Designing an antibody against a Fido domain-containing protein

The target is a Fido domain-containing protein: MPEGLTLAEVLELHDRQIARYGGSSGLREPGLLESALAQPTQELFGQARYPSVPAQAAAYLYFISRAHAFVDANKRTALNCALVWLALHGLRLTLTPDEVFDLTLQVAQGHFSLGEVIERFEGAT

The starting antibody Fv, with heavy and light chains each numbered sequentially: VH: QVQLVQSGAEVKKPGASVKVSCKASGYTSANYATGWFRQAPGQGLEWIGDINTKRGHINYNEIFKGKATMTADTSTNTAYMELSSLRSEDTAVYYCSRDFLFDSGPYWGQGTLVTVSS VL: DIQMTQRPDSLSASVGDRVTMSCKSSQSLPFLDGDFDALTWYQQKPGQPPKLLIYWARYRQSGVPDRFSGSGSGTDFTFTISSLQPEDIATYYCQNNLGIPPTFGQGTKVEIK

The predicted pose of the binder on its target:
């Protein structure tokens, strides 16, 4: 089974956002981030909790953006993790940049359930 | 849909200054950086710098430090780039861009031609 | 700074032709242990701003036609138009997006015979 994104990989994606676009670096809640990273590829009783790659990418967006583990750039890091996960599996999100930005903002604000985010990702890959 | 609209063309004499504006509409979150680029006639693109007005983060290309000054007005959602001590080699089209999710800006202004001639 | 060198400076081809061009960087552009390359391809038509086509060396931006593709890794990158169309007349630029400053190649101008 493919392993999920590592803490080191997610920290590199975060560092790129800070270096390019600014914001305060820092990981306030490493335990919250580690918990969020465990969710997308979780298995329960040998069964994948999120069985499709788009569902796993949606889970990365959802859990990382809502964990608020970083000082800054939580939303952009969450989205980059989701997009990287799709790319690693040969998939692309067909949403426009505006649509992706709006979805990410609304997920972070708690306006979508995880199931709704999964439906969007599965319908847009 | 983000749209970036720049101020109109300028003709300046050597030694003058010019200030180009870039007004954004649509999803214009203050957490995105506005980038500035120039393109001399028949030449490629050259990065001037980036500004994120809400966070106060600014990066300049070293060759434009002291030459370019980037500012922004969040109340009007407008970024500005001022070039001082203009020389004929500063003749170029100046572009603003809004960086986005892929470390590259998919949104660009229409360009502002600045002509410096004696 | 990372230097970006494009070849050829210009090319002329017929509608329907496969067109390729290269971009070489003065150093590699990797992130995430080299799984990705921080290289972007832009199209610029006369009198227009650049338009992003390819990010991370090989991934098409949403809404970009399938005939456009990118490949390569390390320091050697290729951009391909599989079947040239009249609306593809433009200059194409590669850009280093690894760090600061982002730097551009000098461009490859594509014309129709």
């Amino acid at each position: 089974m493919p392993e999920g994104l590592t803490l080191a990989e997610v920290l590199e994606l975060h560092d790129r956002q800070i270096a390019r676009y600014g914001g305060s670096s820092g990981l306030r809640e490493p335990g919250l981030l580690e918990s969020a990273l465990a969710q997308p590829t979780q298995e329960l009783f040998g069964q994948a909790r999120y069985p499709s790659v788009p569902a796993q990418a949606a889970a990365y967006l959802y859990f990382i953006s809502r964990a608020h583990a970083f000082v800054d750039a939580n939303k952009r890091t969450a989205l980059n993790c989701a997009l990287v996960w799709l790319a690693l599996h040969g998939l692309r999100l067909t949403l426009t940049p505006d649509e992706v930005f709006d979805l990410t903002l609304q997920v972070a604000q708690g306006h979508f359930s995880l199931g709704e985010v999964i439906e969007r990702f599965e319908g847009a890959t | 849909q983000v749209q970036l609209v720049q101020s109109g063309a300028e003709v300046k004499k050597p030694g003058a200054s010019v200030k180009v504006s870039c007004k954004a509409s649509g999803y214009t979150s203050a957490n995105y950086a506005t980038g500035w680029f120039r393109q001399a006639p028949g030449q490629g693109l050259e990065w001037i710098g980036d500004i994120n007005t809400k966070r106060g983060h600014i990066n300049y290309n070293e060759i434009f430090k002291g030459k370019a000054t980037m500012t922004a007005d969040t109340s009007t959602n407008t970024a500005y780039m001022e070039l001082s001590s203009l020389r004929s080699e500063d003749t170029a089209v100046y572009y603003c861009s809004r960086d986005f999710l892929f470390d590259s800006g998919p949104y660009w202004g229409q360009g502002t031609l600045v002509t410096v001639s004696s | 700074d990372i230097q970006m060198t494009q070849r050829p400076d210009s090319l002329s081809a017929s509608v329907g032709d496969r067109v390729t061009m290269s971009c070489k960087s003065s150093q590699s552009l990797p992130f995430l242990d080299g799984d990705f390359d921080a290289l972007t391809w832009y199209q610029q038509k006369p009198g227009q701003p650049p338009k992003l086509l390819i990010y991370w060396a090989r991934y098409r931006q949403s809404g970009v036609p399938d005939r456009f593709s990118g490949s390569g890794s390390g320091t050697d990158f290729t951009f391909t138009i599989s079947s040239l169309q009249p609306e593809d007349i433009a200059t194409y630029y590669c850009q280093n997006n690894l760090g600061i400053p982002p730097t551009f190649g000098q461009g490859t101008k594509v014309e129709i015979k």

All structures here are computer models, and the binding outcomes are predictions drawn from them rather than measurements.

1. What is heavy Y32H + light Y59F likely to do to binding? Result: likely diminish it greatly. In the starting design, heavy Tyr32 in CDR-H1 rests against target Arg76 and Phe101, and light Tyr59 in CDR-L2 against target Ala87. Histidine offers a smaller, more polar ring, and phenylalanine drops a hydroxyl. The variant yields no reliable model of the complex, so neither edit can be singled out. The starting design remains the running best.

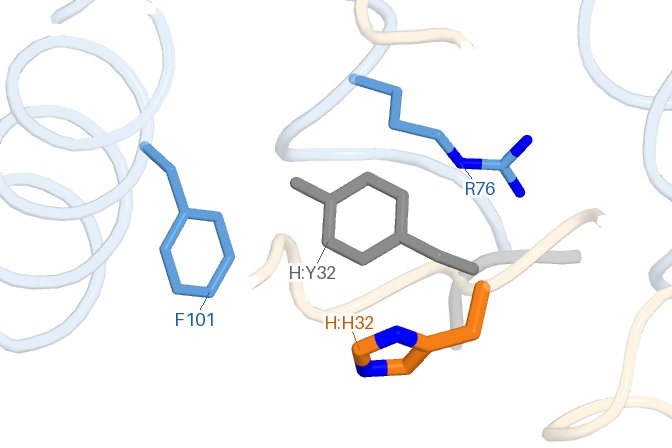
Heavy Y32H beside target Arg76 and Phe101, with the old side chain gray, the new one orange and target residues blue. Throughout, dashed lines are the polar contacts of just the one model drawn; a bond that most other predictions lack is treated as absent in the text.

2. Is heavy F100P + heavy L101Y + light Q61H harmful or helpful to the complex? Result: predicted to be helpful. In CDR-H3, heavy Pro100 keeps the old phenylalanine's contact with target Phe101 but gives up Pro97. Heavy Tyr101 retains the leucine's contact with target Leu79 and its backbone hydrogen bond to Asn80, while reaching on to Phe101 and Thr104. In CDR-L2, light His61 settles against target Pro97, which the glutamine only grazed. The larger rings plausibly cover this mostly nonpolar surface better, though the credit is shared. All three edits enter the running best.

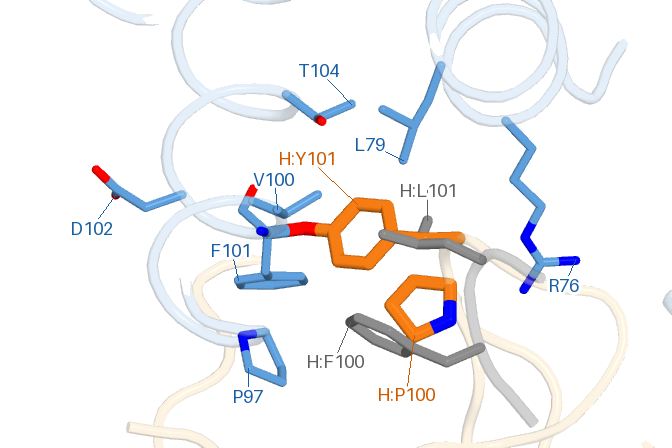
Heavy L101Y and F100P near target Leu79, Pro97, Phe101 and Thr104.

3. How should light D35K affect complex formation? Result: complex formation is predicted to be favoured. Light Asp35 in CDR-L1 puts a negative charge close to target Glu9. Lysine forms a salt bridge with that glutamate and also lies against target Leu88. With only one edit made, the gain belongs to this position, most likely because a repulsion becomes an attraction. The edit is carried forward.

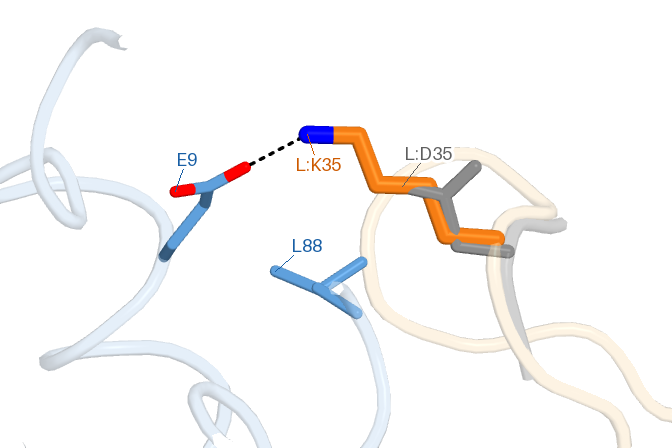
Light D35K with target Glu9 and Leu88.

4. What is heavy R55N likely to do to binding? Result: likely next to nothing. Heavy Arg55 in CDR-H2 makes a salt bridge with target Asp72, whereas asparagine hydrogen bonds to the backbone of target Tyr21. Contacts also rearrange in CDR-H3, where heavy Pro100 trades target Phe101 for Pro97. The salt bridge appears replaceable, perhaps because the new interactions offset its loss. The running best keeps arginine.

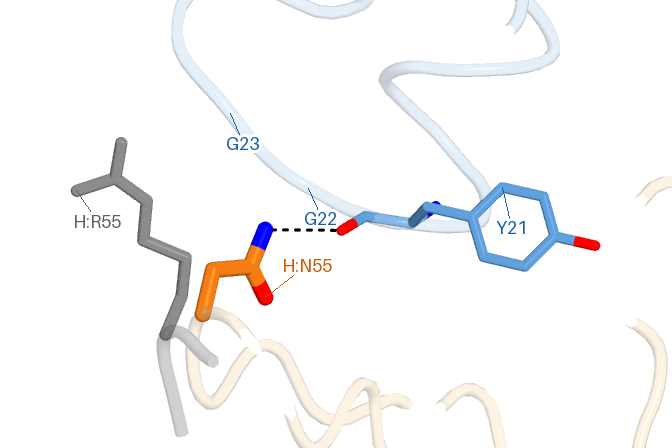
Heavy R55N near target Tyr21, Gly22 and Gly23, with the old binder laid onto the new pose.

5. Does heavy D103N + light L32W harm or help the complex? Result: predicted to be very harmful. Heavy Asp103 in CDR-H3 forms a salt bridge with target Arg16 and hydrogen bonds with Gln17 and Tyr21. Light Leu32 in CDR-L1 nestles among target Glu9, Glu12, Leu13 and Val84. Asparagine removes the charge, and tryptophan may be too bulky for the leucine's niche. Either could be responsible, but the variant has no dependable pose to inspect. Both edits are dropped.

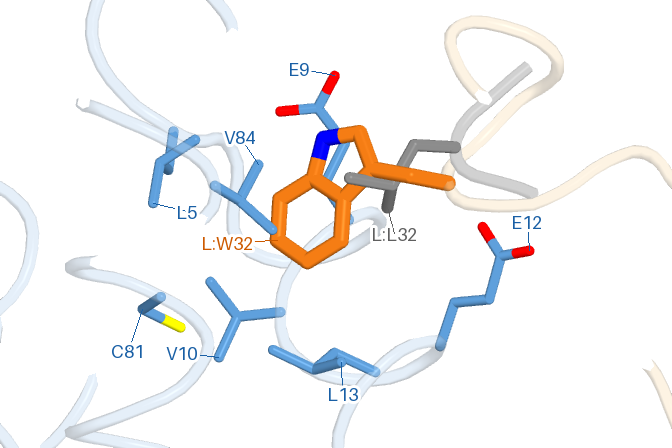
Light L32W among target Glu9, Glu12, Leu13 and Val84.

6. What does heavy F102E + light R60I mean for complex formation? Result: it is predicted to be essentially unaffected. Heavy Phe102 in CDR-H3 touches target Leu83 and makes a backbone hydrogen bond to Arg76; glutamate instead hydrogen bonds to target Asn80. In CDR-L2, light Ile60 leans on target Arg92, ending a close approach of two positive charges. That relief may be offset by losses, including the bond from heavy Tyr101 to target Asn80. Neither edit is kept.

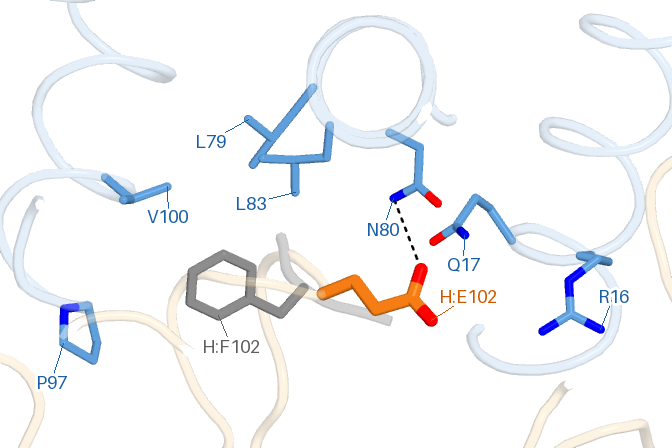
Heavy F102E near target Leu79, Asn80 and Leu83.

7. What is heavy A33L + heavy F102T likely to do to binding? Result: likely enhance it. In CDR-H1, heavy Leu33 presents more hydrocarbon to target Tyr21 than alanine did. Heavy Thr102 loses the backbone bond to target Arg76 but fits against Leu79 as well as Leu83, so this spot does not seem to need a ring. Elsewhere, heavy Arg98 gains a salt bridge with target Asp98. The contributions cannot be separated, and both edits join the running best.

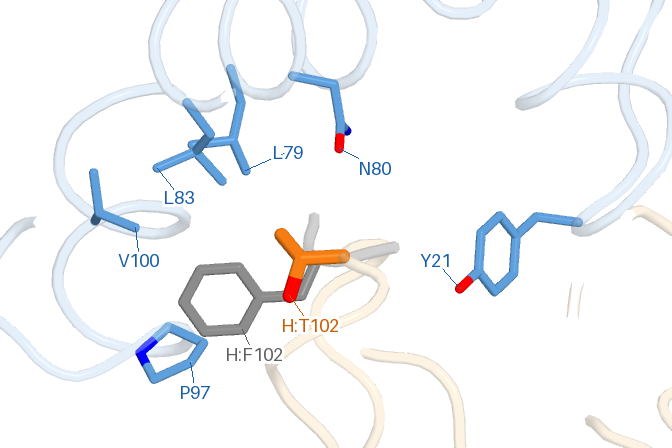
Heavy F102T near target Tyr21, Leu79 and Leu83.

8. Is heavy Y101F + heavy Y107V harmful or helpful? Result: neither; it is predicted to be roughly neutral. Heavy Phe101 reproduces the tyrosine's current contacts, packing against target Tyr21, Arg76 and Phe101 with backbone hydrogen bonds to Gln17 and Asn80. This suggests that the ring matters more than the hydroxyl. At the end of CDR-H3, heavy Val107 hardly reaches target Asp98, where the tyrosine rested, with no evident net cost. The running best is unchanged.

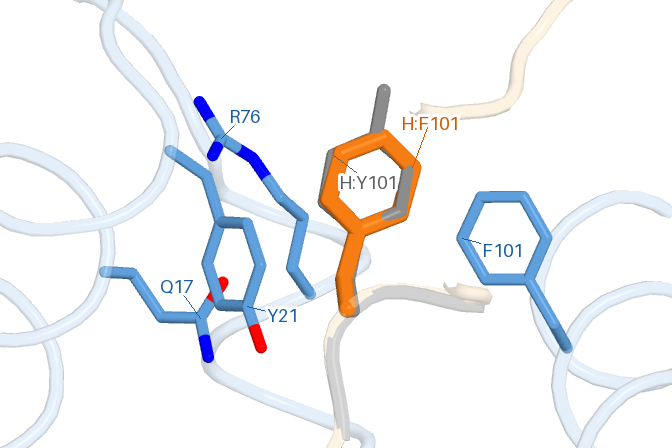
Heavy Y101F with target Gln17, Tyr21, Arg76 and Phe101.

9. How should heavy T102I + light P102S affect complex formation? Result: complex formation is predicted to be disfavoured. Although larger and more hydrophobic than threonine, heavy Ile102 loses target Leu79 and only brushes Tyr21 and Leu83. In CDR-L3, light Pro102 lies against target Arg20, while serine finds no lasting contact. The salt bridge from heavy Arg98 to target Asp98 also disappears. Looser packing at either edited site could explain the decline, and both edits are discarded.

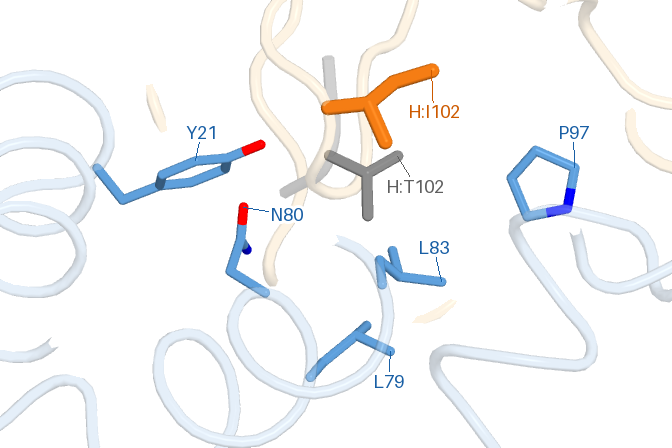
Heavy T102I near target Tyr21, Leu79 and Leu83.

10. What is heavy T102S + light D33P likely to do to binding? Result: likely diminish it sharply. Without threonine's methyl group, heavy Ser102 loses target Leu79 and scarcely meets Leu83. Light residue 33 in CDR-L1 only skims target Glu12, whether aspartate or proline. The binder shifts on the target, and heavy Pro100 leaves target Phe101. These local changes alone hardly explain so large a drop; proline may also distort its loop. Neither edit is kept.

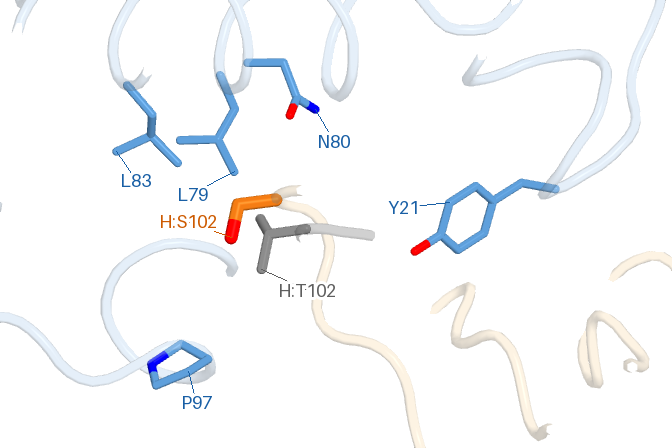
Heavy T102S near target Leu79 and Leu83.

11. Does heavy P100R + heavy G105F harm or help the complex? Result: predicted to help. Heavy Arg100 preserves the proline's packing against target Pro97, Asp98 and Phe101, and adds salt bridges to Asp98 and Asp102. A long side chain with a positive tip suits this nonpolar patch edged with acids. Also in CDR-H3, heavy Gly105 grazes target Pro97, while its replacement only grazes Arg20. The arginine looks the likelier source of the gain, but it is not tested alone. Both edits are carried forward.

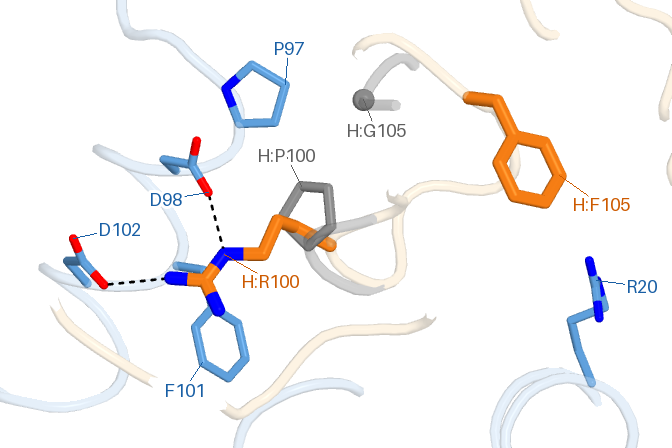
Heavy P100R and G105F with target Arg20, Pro97, Asp98, Phe101 and Asp102.

12. What does heavy Y101E + light F31V mean for complex formation? Result: it is predicted to be disfavoured. Heavy Glu101 keeps the backbone hydrogen bond to target Asn80 but loses the one to Gln17, along with the ring's packing against Tyr21, Arg76 and Phe101. In CDR-L1, light Val31 still touches target Arg16 but no longer reaches Leu13. Heavy Arg100 also loses its salt bridge to target Asp102. Removing two aromatic rings probably leaves too little close packing, and the running best stands.

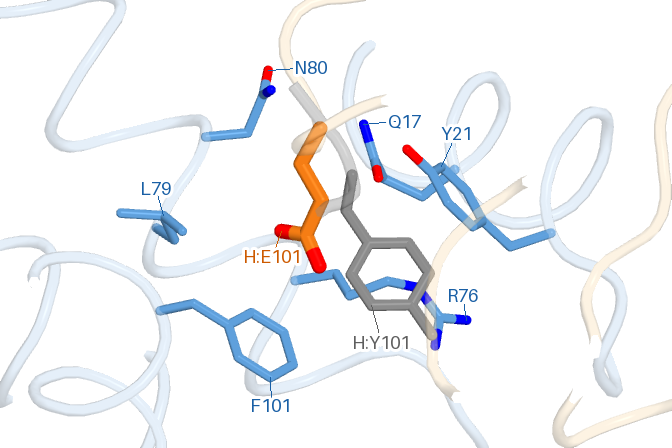
Heavy Y101E near target Gln17, Tyr21, Arg76, Asn80 and Phe101.

13. What is heavy R55T + heavy Y101R + heavy D103K likely to do to binding? Result: likely diminish it severely. No credible pose emerges, so the explanation rests on the old contacts. Heavy Arg101 would replace a ring with a positive charge beside target Arg76, and heavy Lys103 would face target Arg16, which the aspartate attracted. Heavy Thr55 gives up the salt bridge to target Asp72, a loss tolerated earlier with asparagine. Repulsion in CDR-H3 is therefore a plausible cause, though unproven. None of the edits is kept.

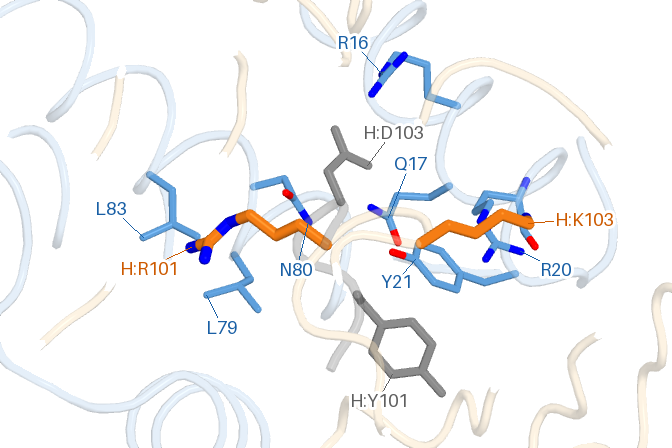
Heavy Y101R and D103K near target Arg16, Arg20, Tyr21 and Asn80, with the variant laid onto the earlier design's pose.

14. Is heavy N31D + heavy D99A harmful or helpful? Result: predicted to be helpful. In CDR-H1, heavy Asn31 rests on target Phe101, whereas aspartate engages target Arg76 through a salt bridge and a backbone hydrogen bond. In CDR-H3, heavy Ala99 gives up the aspartate's hydrogen bond to target Tyr21 but stays against it. Heavy Leu33 also picks up target Arg20. The new charge pair may help, as may removing an acid from a closely packed spot. Both edits enter the running best.

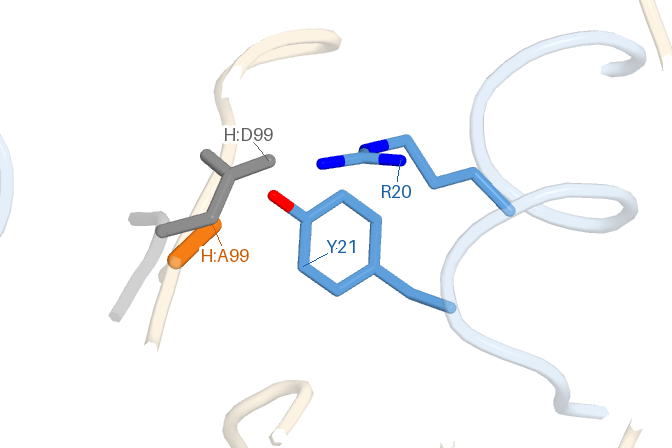
Heavy D99A beside target Arg20 and Tyr21.

That last variant is the best overall, and it is predicted to bind far better than the start, with a confidently modelled interface. It carries heavy N31D + A33L + D99A + F100R + L101Y + F102T + G105F and light D35K + Q61H.

The final sequence: VH: QVQLVQSGAEVKKPGASVKVSCKASGYTSADYLTGWFRQAPGQGLEWIGDINTKRGHINYNEIFKGKATMTADTSTNTAYMELSSLRSEDTAVYYCSRARYTDSFPYWGQGTLVTVSS VL: DIQMTQRPDSLSASVGDRVTMSCKSSQSLPFLDGKFDALTWYQQKPGQPPKLLIYWARYRHSGVPDRFSGSGSGTDFTFTISSLQPEDIATYYCQNNLGIPPTFGQGTKVEIK

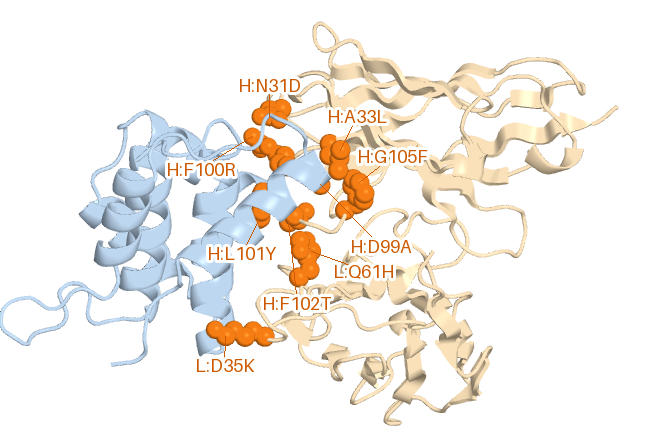
The whole final complex, with the target pale blue, the binder pale orange and side chains that differ from the start as orange spheres.

So what does this target want from a binder? The predictions favour an aromatic ring at heavy 101, which in the final model contacts target Arg76, Leu79, Leu83, Pro97, Val100 and Phe101. Around it they favour complementary charges: light Lys35 for target Glu9, heavy Arg100 for target Asp98 and Asp102, heavy Asp31 for target Arg76, and heavy Asp103 for target Arg16. Of these, only the lysine is tested alone.

The preferred design also places heavy Leu33 and Ala99 against target Tyr21 and keeps threonine at heavy 102, whose backbone ends up bonded to target Arg20 and Tyr21. Light Phe31, Leu32, Phe36 and Trp56 cover the nonpolar surface around target Leu13, Val84, Ala87 and Leu88. Heavy 55 and 107 appear more forgiving.

The predictions argue against an acid facing target Glu9. They also caution against a charge at heavy 101, losing the acid at heavy 103, and isoleucine or serine at heavy 102, as well as heavy Y32H and light F31V, L32W, D33P, Y59F and P102S. All of these cautions come from combined edits, so some of the individual changes may be harmless.